# Mutating a minibinder against an ABC-type transport auxiliary lipoprotein

An exposed isoleucine, flanked by charged and polar residues, sits on a strand of the target, an ABC-type transport auxiliary lipoprotein component domain-containing protein. The structures and binding effects described here are model predictions, and experiments might show something different.

Target sequence: MFRMLPLVVLLVSACAGAEPRYLIDPPDVTGQTRLAVSTIEVRQVSLPTYAEGSDILLEDADGALMPVKSAAWADDPVRAVTLALADQMGRASNATVAAEPWPLEDSPDISVHVRVTAMVARADGTFDLTGQYAVSSFNKVVRERISRFDISTPMPETTPTGIARATSQSVTALSDQILTALRR

Starting binder sequence: DEDFQYFEFENPPAHMSDEDVKWIANVMIDRAFHKYGNDAEKIRKYFELELEHMFRQFEEMGVIKDEEDREHVLRSMAKMREMMEKALRAAQ

Backbone model:
């Protein structure tokens, strides 16, 4: 009788909630852009404060950004967006692309800086990614520029999977815009 | 420096927000240190040339339409200079 009590207490701790985690995982690349540069550093992307946390947010009918229940990003969104952008640019071009810190001894030919000013799953079924990017060209291989972007991606499902897919497609669209600006 | 390359601005807003100003300044500061190391005299010189070129671009693009716009851009440039000077002090 007395030897059974301690085992019951241990079972209560096993009920801690697990929540599904979602990747920012852009699709496979279908083509390549030819660039005059060989190496590109992607600096850590700046996100709005509301997009830096693990919560997956959806705009409600009143315009409030609400966490989607029982769902989170699998990685820090700043890191995830930065790595996804670098991966997409590398896979979609002839350049070696890496996120900071730059892993090679020689400086990259260019650095790309990105500041996202809006990253919002809208109530109307679109995902908005707006902001600015800058290209620093250390050896004048390409024209240095600061440009704005305003990407709106269809989001037919307002589920965590649908938001993650739209986020991933928006990163691909940004990659394509930057590569087009760098095209030979 | 004869080889100094200026940033080309595409689609700049009529008035830059405080966060736009900070981000642009940090991009310029990062580039200046990359190019000139810790040479404060060269960094100050080329930072001023970059700001003057930005102002000319905004004028040529028609972004500066009245005195209010002009004052906003000049105030933004002053903030960018302040940030550059802070970065130079931190590097010493």
């Amino acid at each position: 009788m007395f030897r059974m009590l301690p085992l019951v207490v241990l079972l209560v701790s096993a009920c801690a909630g697990a929540e599904p985690r979602y990747l920012i995982d852009p699709p496979d690349v279908t083509g390549q852009t030819r660039l005059a540069v060989s190496t590109i550093e992607v600096r850590q992307v700046s996100l709005p404060t509301y997009a830096e946390g693990s919560d997956i947010l959806l705009e409600d009918a009143d315009g409030a950004l609400m966490p989607v229940k029982s769902a989170a990003w699998a990685d820090d969104p700043v890191r995830a967006v930065t790595l996804a952008l670098a991966d997409q640019m590398g896979r979609a071009s002839n350049a070696t692309v890496a996120a900071e810190p730059w892993p090679l001894e020689d400086s990259p030919d260019i650095s790309v800086h990105v500041r996202v000013t809006a990253m919002v799953a809208r109530a109307d079924g679109t995902f908005d990614l707006t902001g600015q990017y800058a290209v620093s060209s250390f050896n004048k291989v390409v024209r240095e520029r600061i440009s704005r972007f305003d990407i709106s991606t269809p989001m037919p499902e307002t589920t965590p999977t649908g938001i993650a897919r739209a986020t991933s497609q928006s990163v691909t669209a940004l990659s394509d815009q930057i590569l087009t600006a760098l095209r030979r | 420096d004869e080889d100094f390359q200026y940033f080309e601005f595409e689609n700049p807003p009529a008035h830059m927000s405080d966060e736009d100003v900070k981000w642009i300044a940090n991009v310029m500061i990062d580039r200046a240190f990359h190019k000139y190391g810790n040479d404060a005299e060269k960094i100050r010189k080329y930072f001023e040339l970059e700001l003057e070129h930005m102002f000319r671009q905004f004028e040529e693009m028609g972004v500066i339409k009245d005195e209010e716009d002009r004052e906003h851009v000049l105030r933004s440039m002053a903030k960018m200079r302040e940030m550059m000077e802070k970065a130079l002090r931190a590097a010493q």

The 92-residue binder paired its first strand with the target strand carrying that isoleucine, I146, and laid its first helix across the neighbouring sheet. Each mutant was made from the working design, the best so far, and compared with it. Residues numbered above 100 always belong to the target.

Mutant 1. E8A in the first strand and V27T in the first helix left predicted binding essentially unchanged. Alanine gave up a salt bridge to target R143 but kept the backbone hydrogen bonds to E144 and I146, suggesting that strand pairing mattered more than charge. Threonine leaned on I146, whereas valine had touched H113 and A134. Neither mutation was kept.

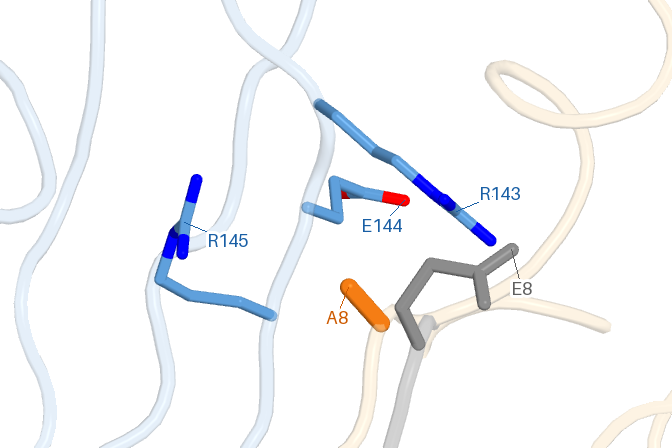
E8A beside target R143, E144 and R145, with the old side chain gray, the new one orange and target residues blue. Here and below, any dashes link polar atoms that lie close in one sampled model; only those that persist from model to model count as bonds in the text.

Mutant 2. With the loop mutations F7L and S17D, the binder came out about level in the prediction. Leucine covered the same target stretch as phenylalanine, E144 to I146. Aspartate turned a glancing contact with R115 into a salt bridge, with no evident net benefit, and the starting design stayed.

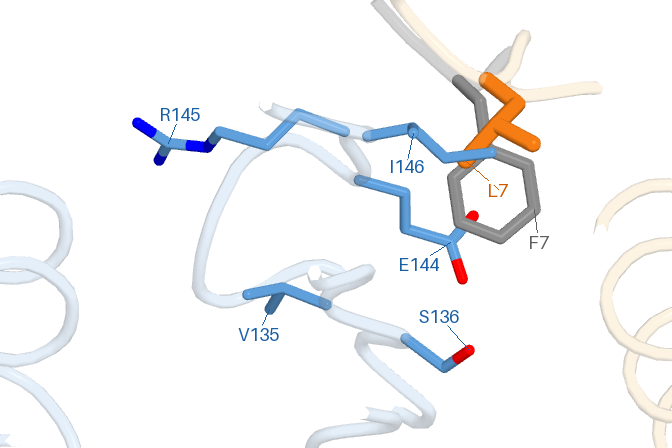
F7L beside target E144, R145 and I146.

Mutant 3. F7Y alone improved predicted binding. The ring still lay against target E144, R145 and I146, while its added hydroxyl formed a hydrogen bond to S136. That bond, gained without sacrificing the ring's packing, probably explained the advantage. Y7 entered the working design.

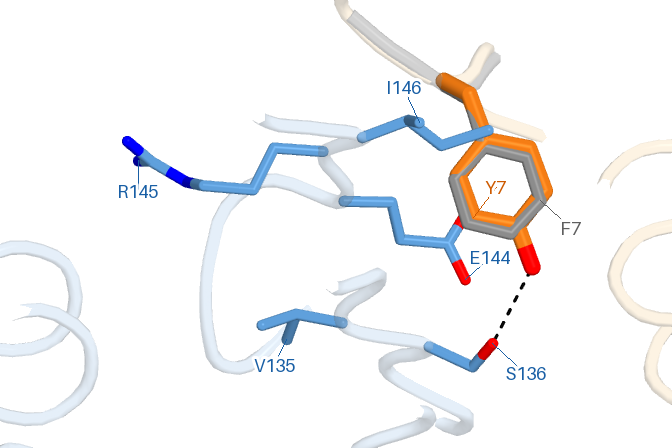
F7Y beside target S136, E144, R145 and I146.

Mutant 4. Y7I came out behind in the prediction. Isoleucine still touched target R145 and I146 but lost both the S136 hydrogen bond and the E144 contact. A short, branched hydrocarbon apparently could not span the two target strands as tyrosine did, so Y7 remained.

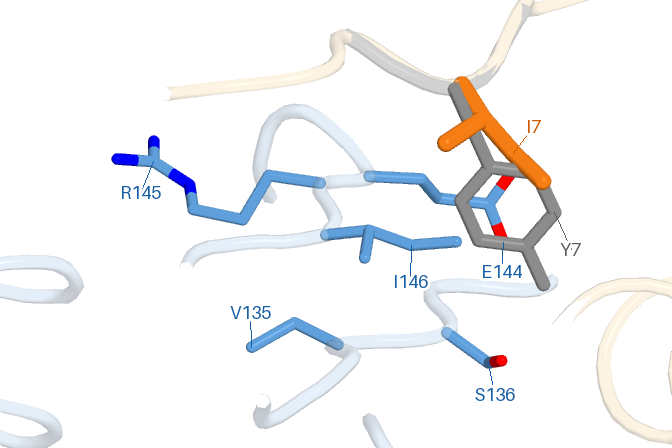
Y7I near target S136, E144, R145 and I146.

Mutant 5. Together, D20E and R31K in the first helix made the binder far more likely to bind, by the model. Glutamate, one carbon longer than aspartate, traded a salt bridge with target R115 for one with R148 and reached Q132, adding packing and a hydrogen bond. Lysine preserved arginine's salt bridge to E144. The contacts pointed toward position 20, but this mutant could not separate the two mutations. Both were carried forward.

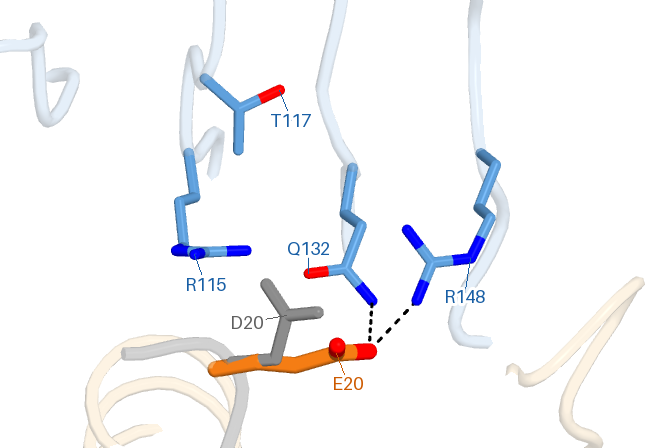
D20E among target R115, Q132 and R148.

Mutant 6. Predicted binding was greatly reduced by Y7F with W23F. Position 7 lost its hydrogen bond to target S136. In the first helix, phenylalanine retained most of tryptophan's footprint on the sheet but no longer reached I146. The earlier comparison at position 7 suggested that the missing hydroxyl contributed, and the smaller ring at 23 may have added to the cost. Both were discarded.

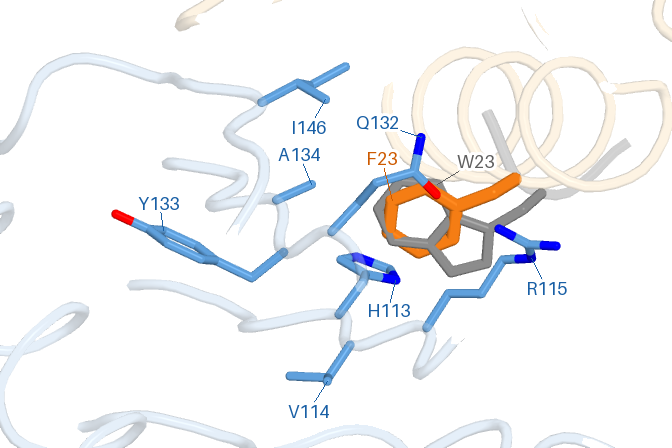
W23F against target H113, R115, Q132, A134 and I146.

Mutant 7. P13Q in a loop and H34F in the first helix made little difference to predicted binding. Glutamine rested against target R148 as proline had, and phenylalanine maintained histidine's contact with F138 while also touching S107. The working design did not change.

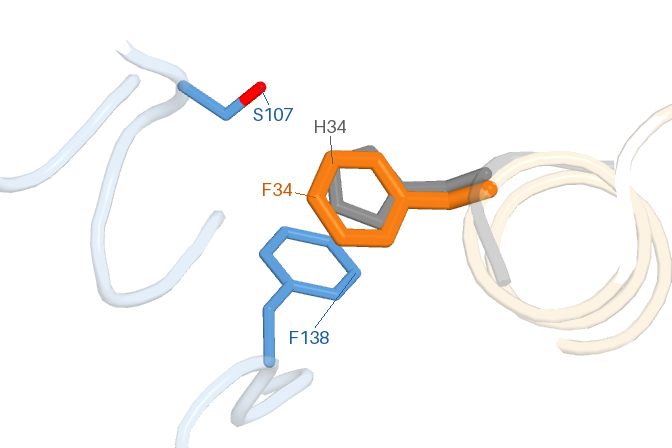
H34F beside target S107 and F138.

Mutant 8. F4E in the opening loop and V27D in the first helix fell far behind in the prediction and were dropped. The model could not place this binder reliably, so its new contacts were unknown. F4 had only grazed target K140, whereas V27 had sat against H113 and A134. Burying a charge there was a plausible cause, though F4E could have contributed.

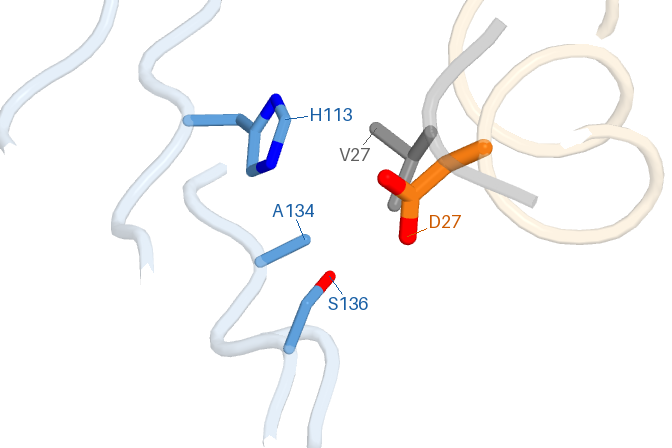
V27D with target H113, A134 and S136.

Mutant 9. By the model, Y7D made binding much less likely. The ring's packing and its hydrogen bond to target S136 disappeared, and the pose shifted: aspartate paired with the E144 backbone, while binder Y6 moved against E144, R145 and I146. A small, charged side chain seemed poorly suited to this spot, and tyrosine stayed.

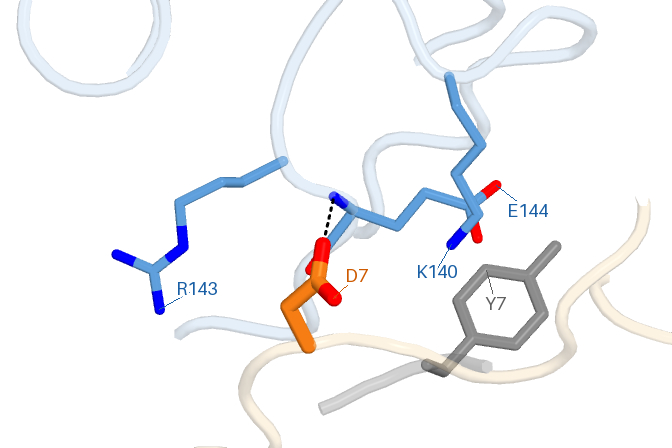
Y7D near target K140, R143 and E144, with the old binder laid onto the new pose.

Mutant 10. Combining F9M with E20H left predicted binding about the same. Methionine took over the first strand's hydrophobic contact with target I146. Histidine lost the R148 salt bridge but touched R115 and still hydrogen-bonded to Q132, hinting that reaching Q132 counted for more than a negative charge. Neither was adopted.

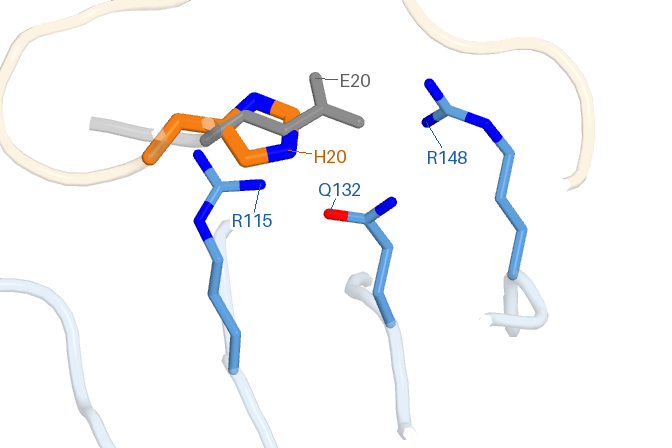
E20H among target R115, Q132 and R148.

Mutant 11. A binder carrying E2L and H34N was about as likely to bind as the working design, by the model. Position 2, in the opening loop, had no lasting target contact in either form. Asparagine still met target F138, so a ring seemed unnecessary at position 34. The pair was set aside.

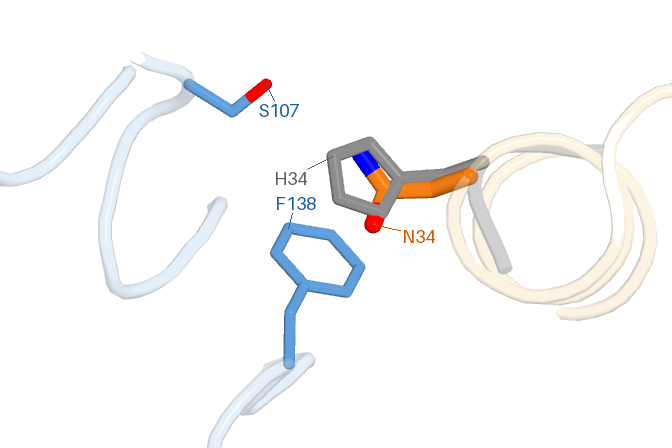
H34N beside target S107 and F138.

Mutant 12. P13T in a loop and E50Q in the second helix came out ahead in the prediction. Threonine loosened the contact with target R148, and glutamine only brushed E144, so direct contacts explained little. Removing a negative charge near E144 may have helped. Elsewhere, binder S17 gained a hydrogen bond to R115, and binder K31 gained one to the S137 backbone. Both mutations joined the working design.

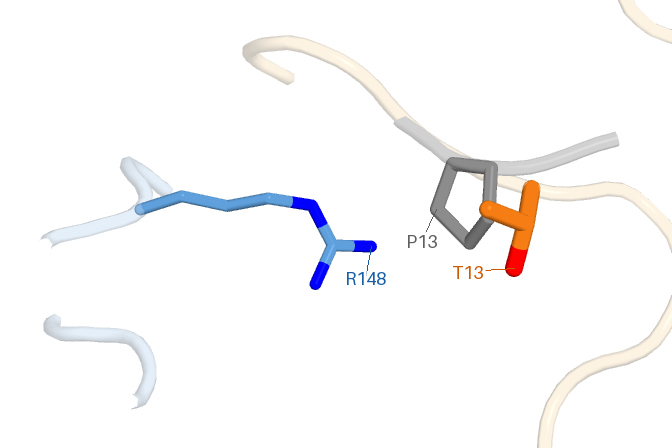
P13T beside target R148.

Mutant 13. Q5H with E20D reduced predicted binding. In the opening loop, histidine touched target K140 and E144 but lacked glutamine's hydrogen bonds to the V142 and E144 backbone. The shorter aspartate formed a salt bridge with R115 and let go of Q132 and R148. Either loss could have mattered, and neither mutation was retained.

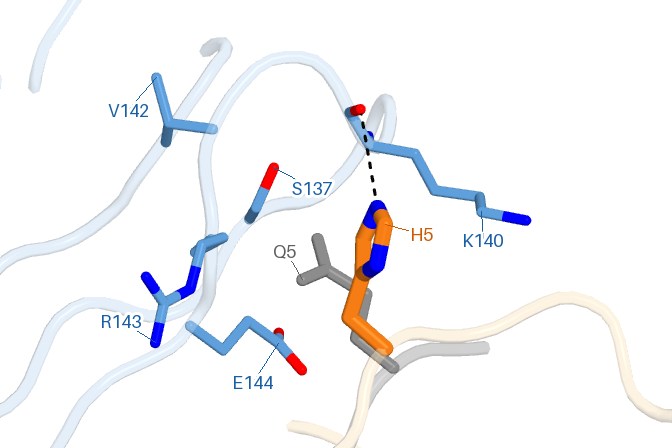
Q5H near target K140, V142 and E144.

Mutant 14. Predicted binding held steady with H72Y and R75E in the third helix. Neither position made stable contact with the target before or after. A new salt bridge between binder E19 and target R115 coincided with the loss of binder S17's bond to that arginine. The working design stood.

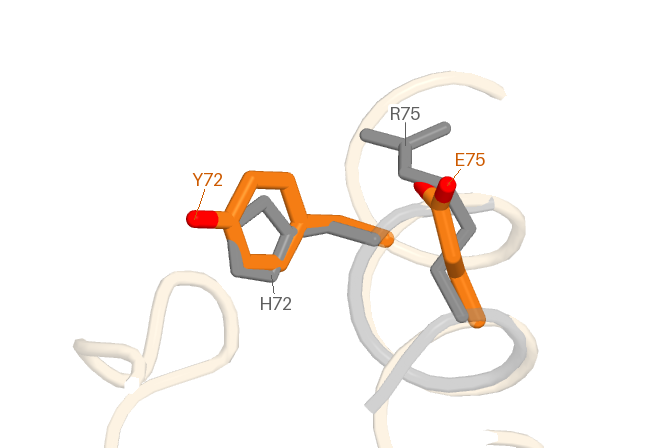
H72Y and R75E, with no target residue close enough to be drawn.

Mutant 15. E20H and W23T together left the binder far behind in the prediction. Histidine gave up the salt bridge to target R148. Threonine touched only R115 and Q132, abandoning H113, V114, Y133, A134 and I146. Because E20H had been tolerated in another combination, losing tryptophan's broad ring was the likelier cause. Both were rejected.

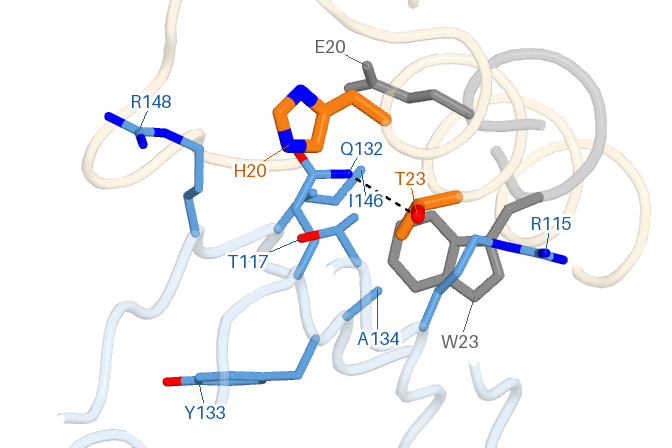
W23T and E20H facing target R115, Q132, A134, I146 and R148.

The best design overall was mutant 12, which carried F7Y, P13T, D20E, R31K and E50Q. Its predicted binding was greatly improved over the start, and its interface was modelled with confidence.

Final binder sequence: DEDFQYYEFENPTAHMSDEEVKWIANVMIDKAFHKYGNDAEKIRKYFELQLEHMFRQFEEMGVIKDEEDREHVLRSMAKMREMMEKALRAAQ

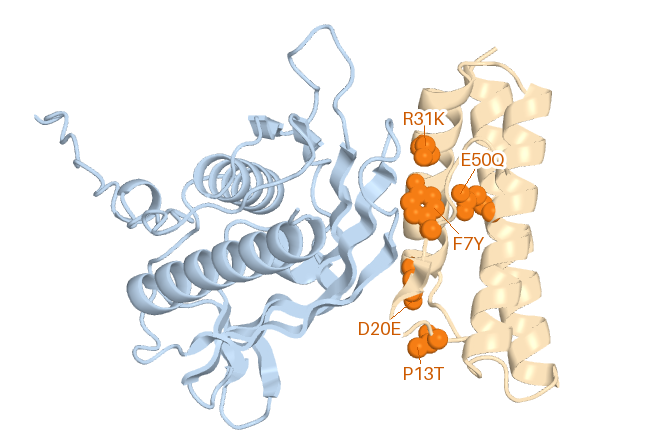
The final complex, with the target pale blue, the binder pale orange and side chains that differ from the start as orange spheres.

Against this target, the predictions favored a binder strand at positions 8 to 10 paired with the backbone of target E144 and I146, with a hydrophobic side chain at 9 covering I146. The clearest single preference was tyrosine at 7, which combined packing with a hydrogen bond to target S136. On the first helix, they favored tryptophan at 23, a small uncharged residue at 27, and a polar side chain at 20 long enough to reach target Q132. Binder K31, T13 and Q50 belonged to favorable pairs, although their individual worth was unresolved.

Binder positions 2, 34, 72 and 75 tolerated the substitutions tried. The predictions argued against replacing Y7, especially with aspartate, and, on the less direct evidence of paired mutations, against shrinking W23 or placing a negative charge at 27.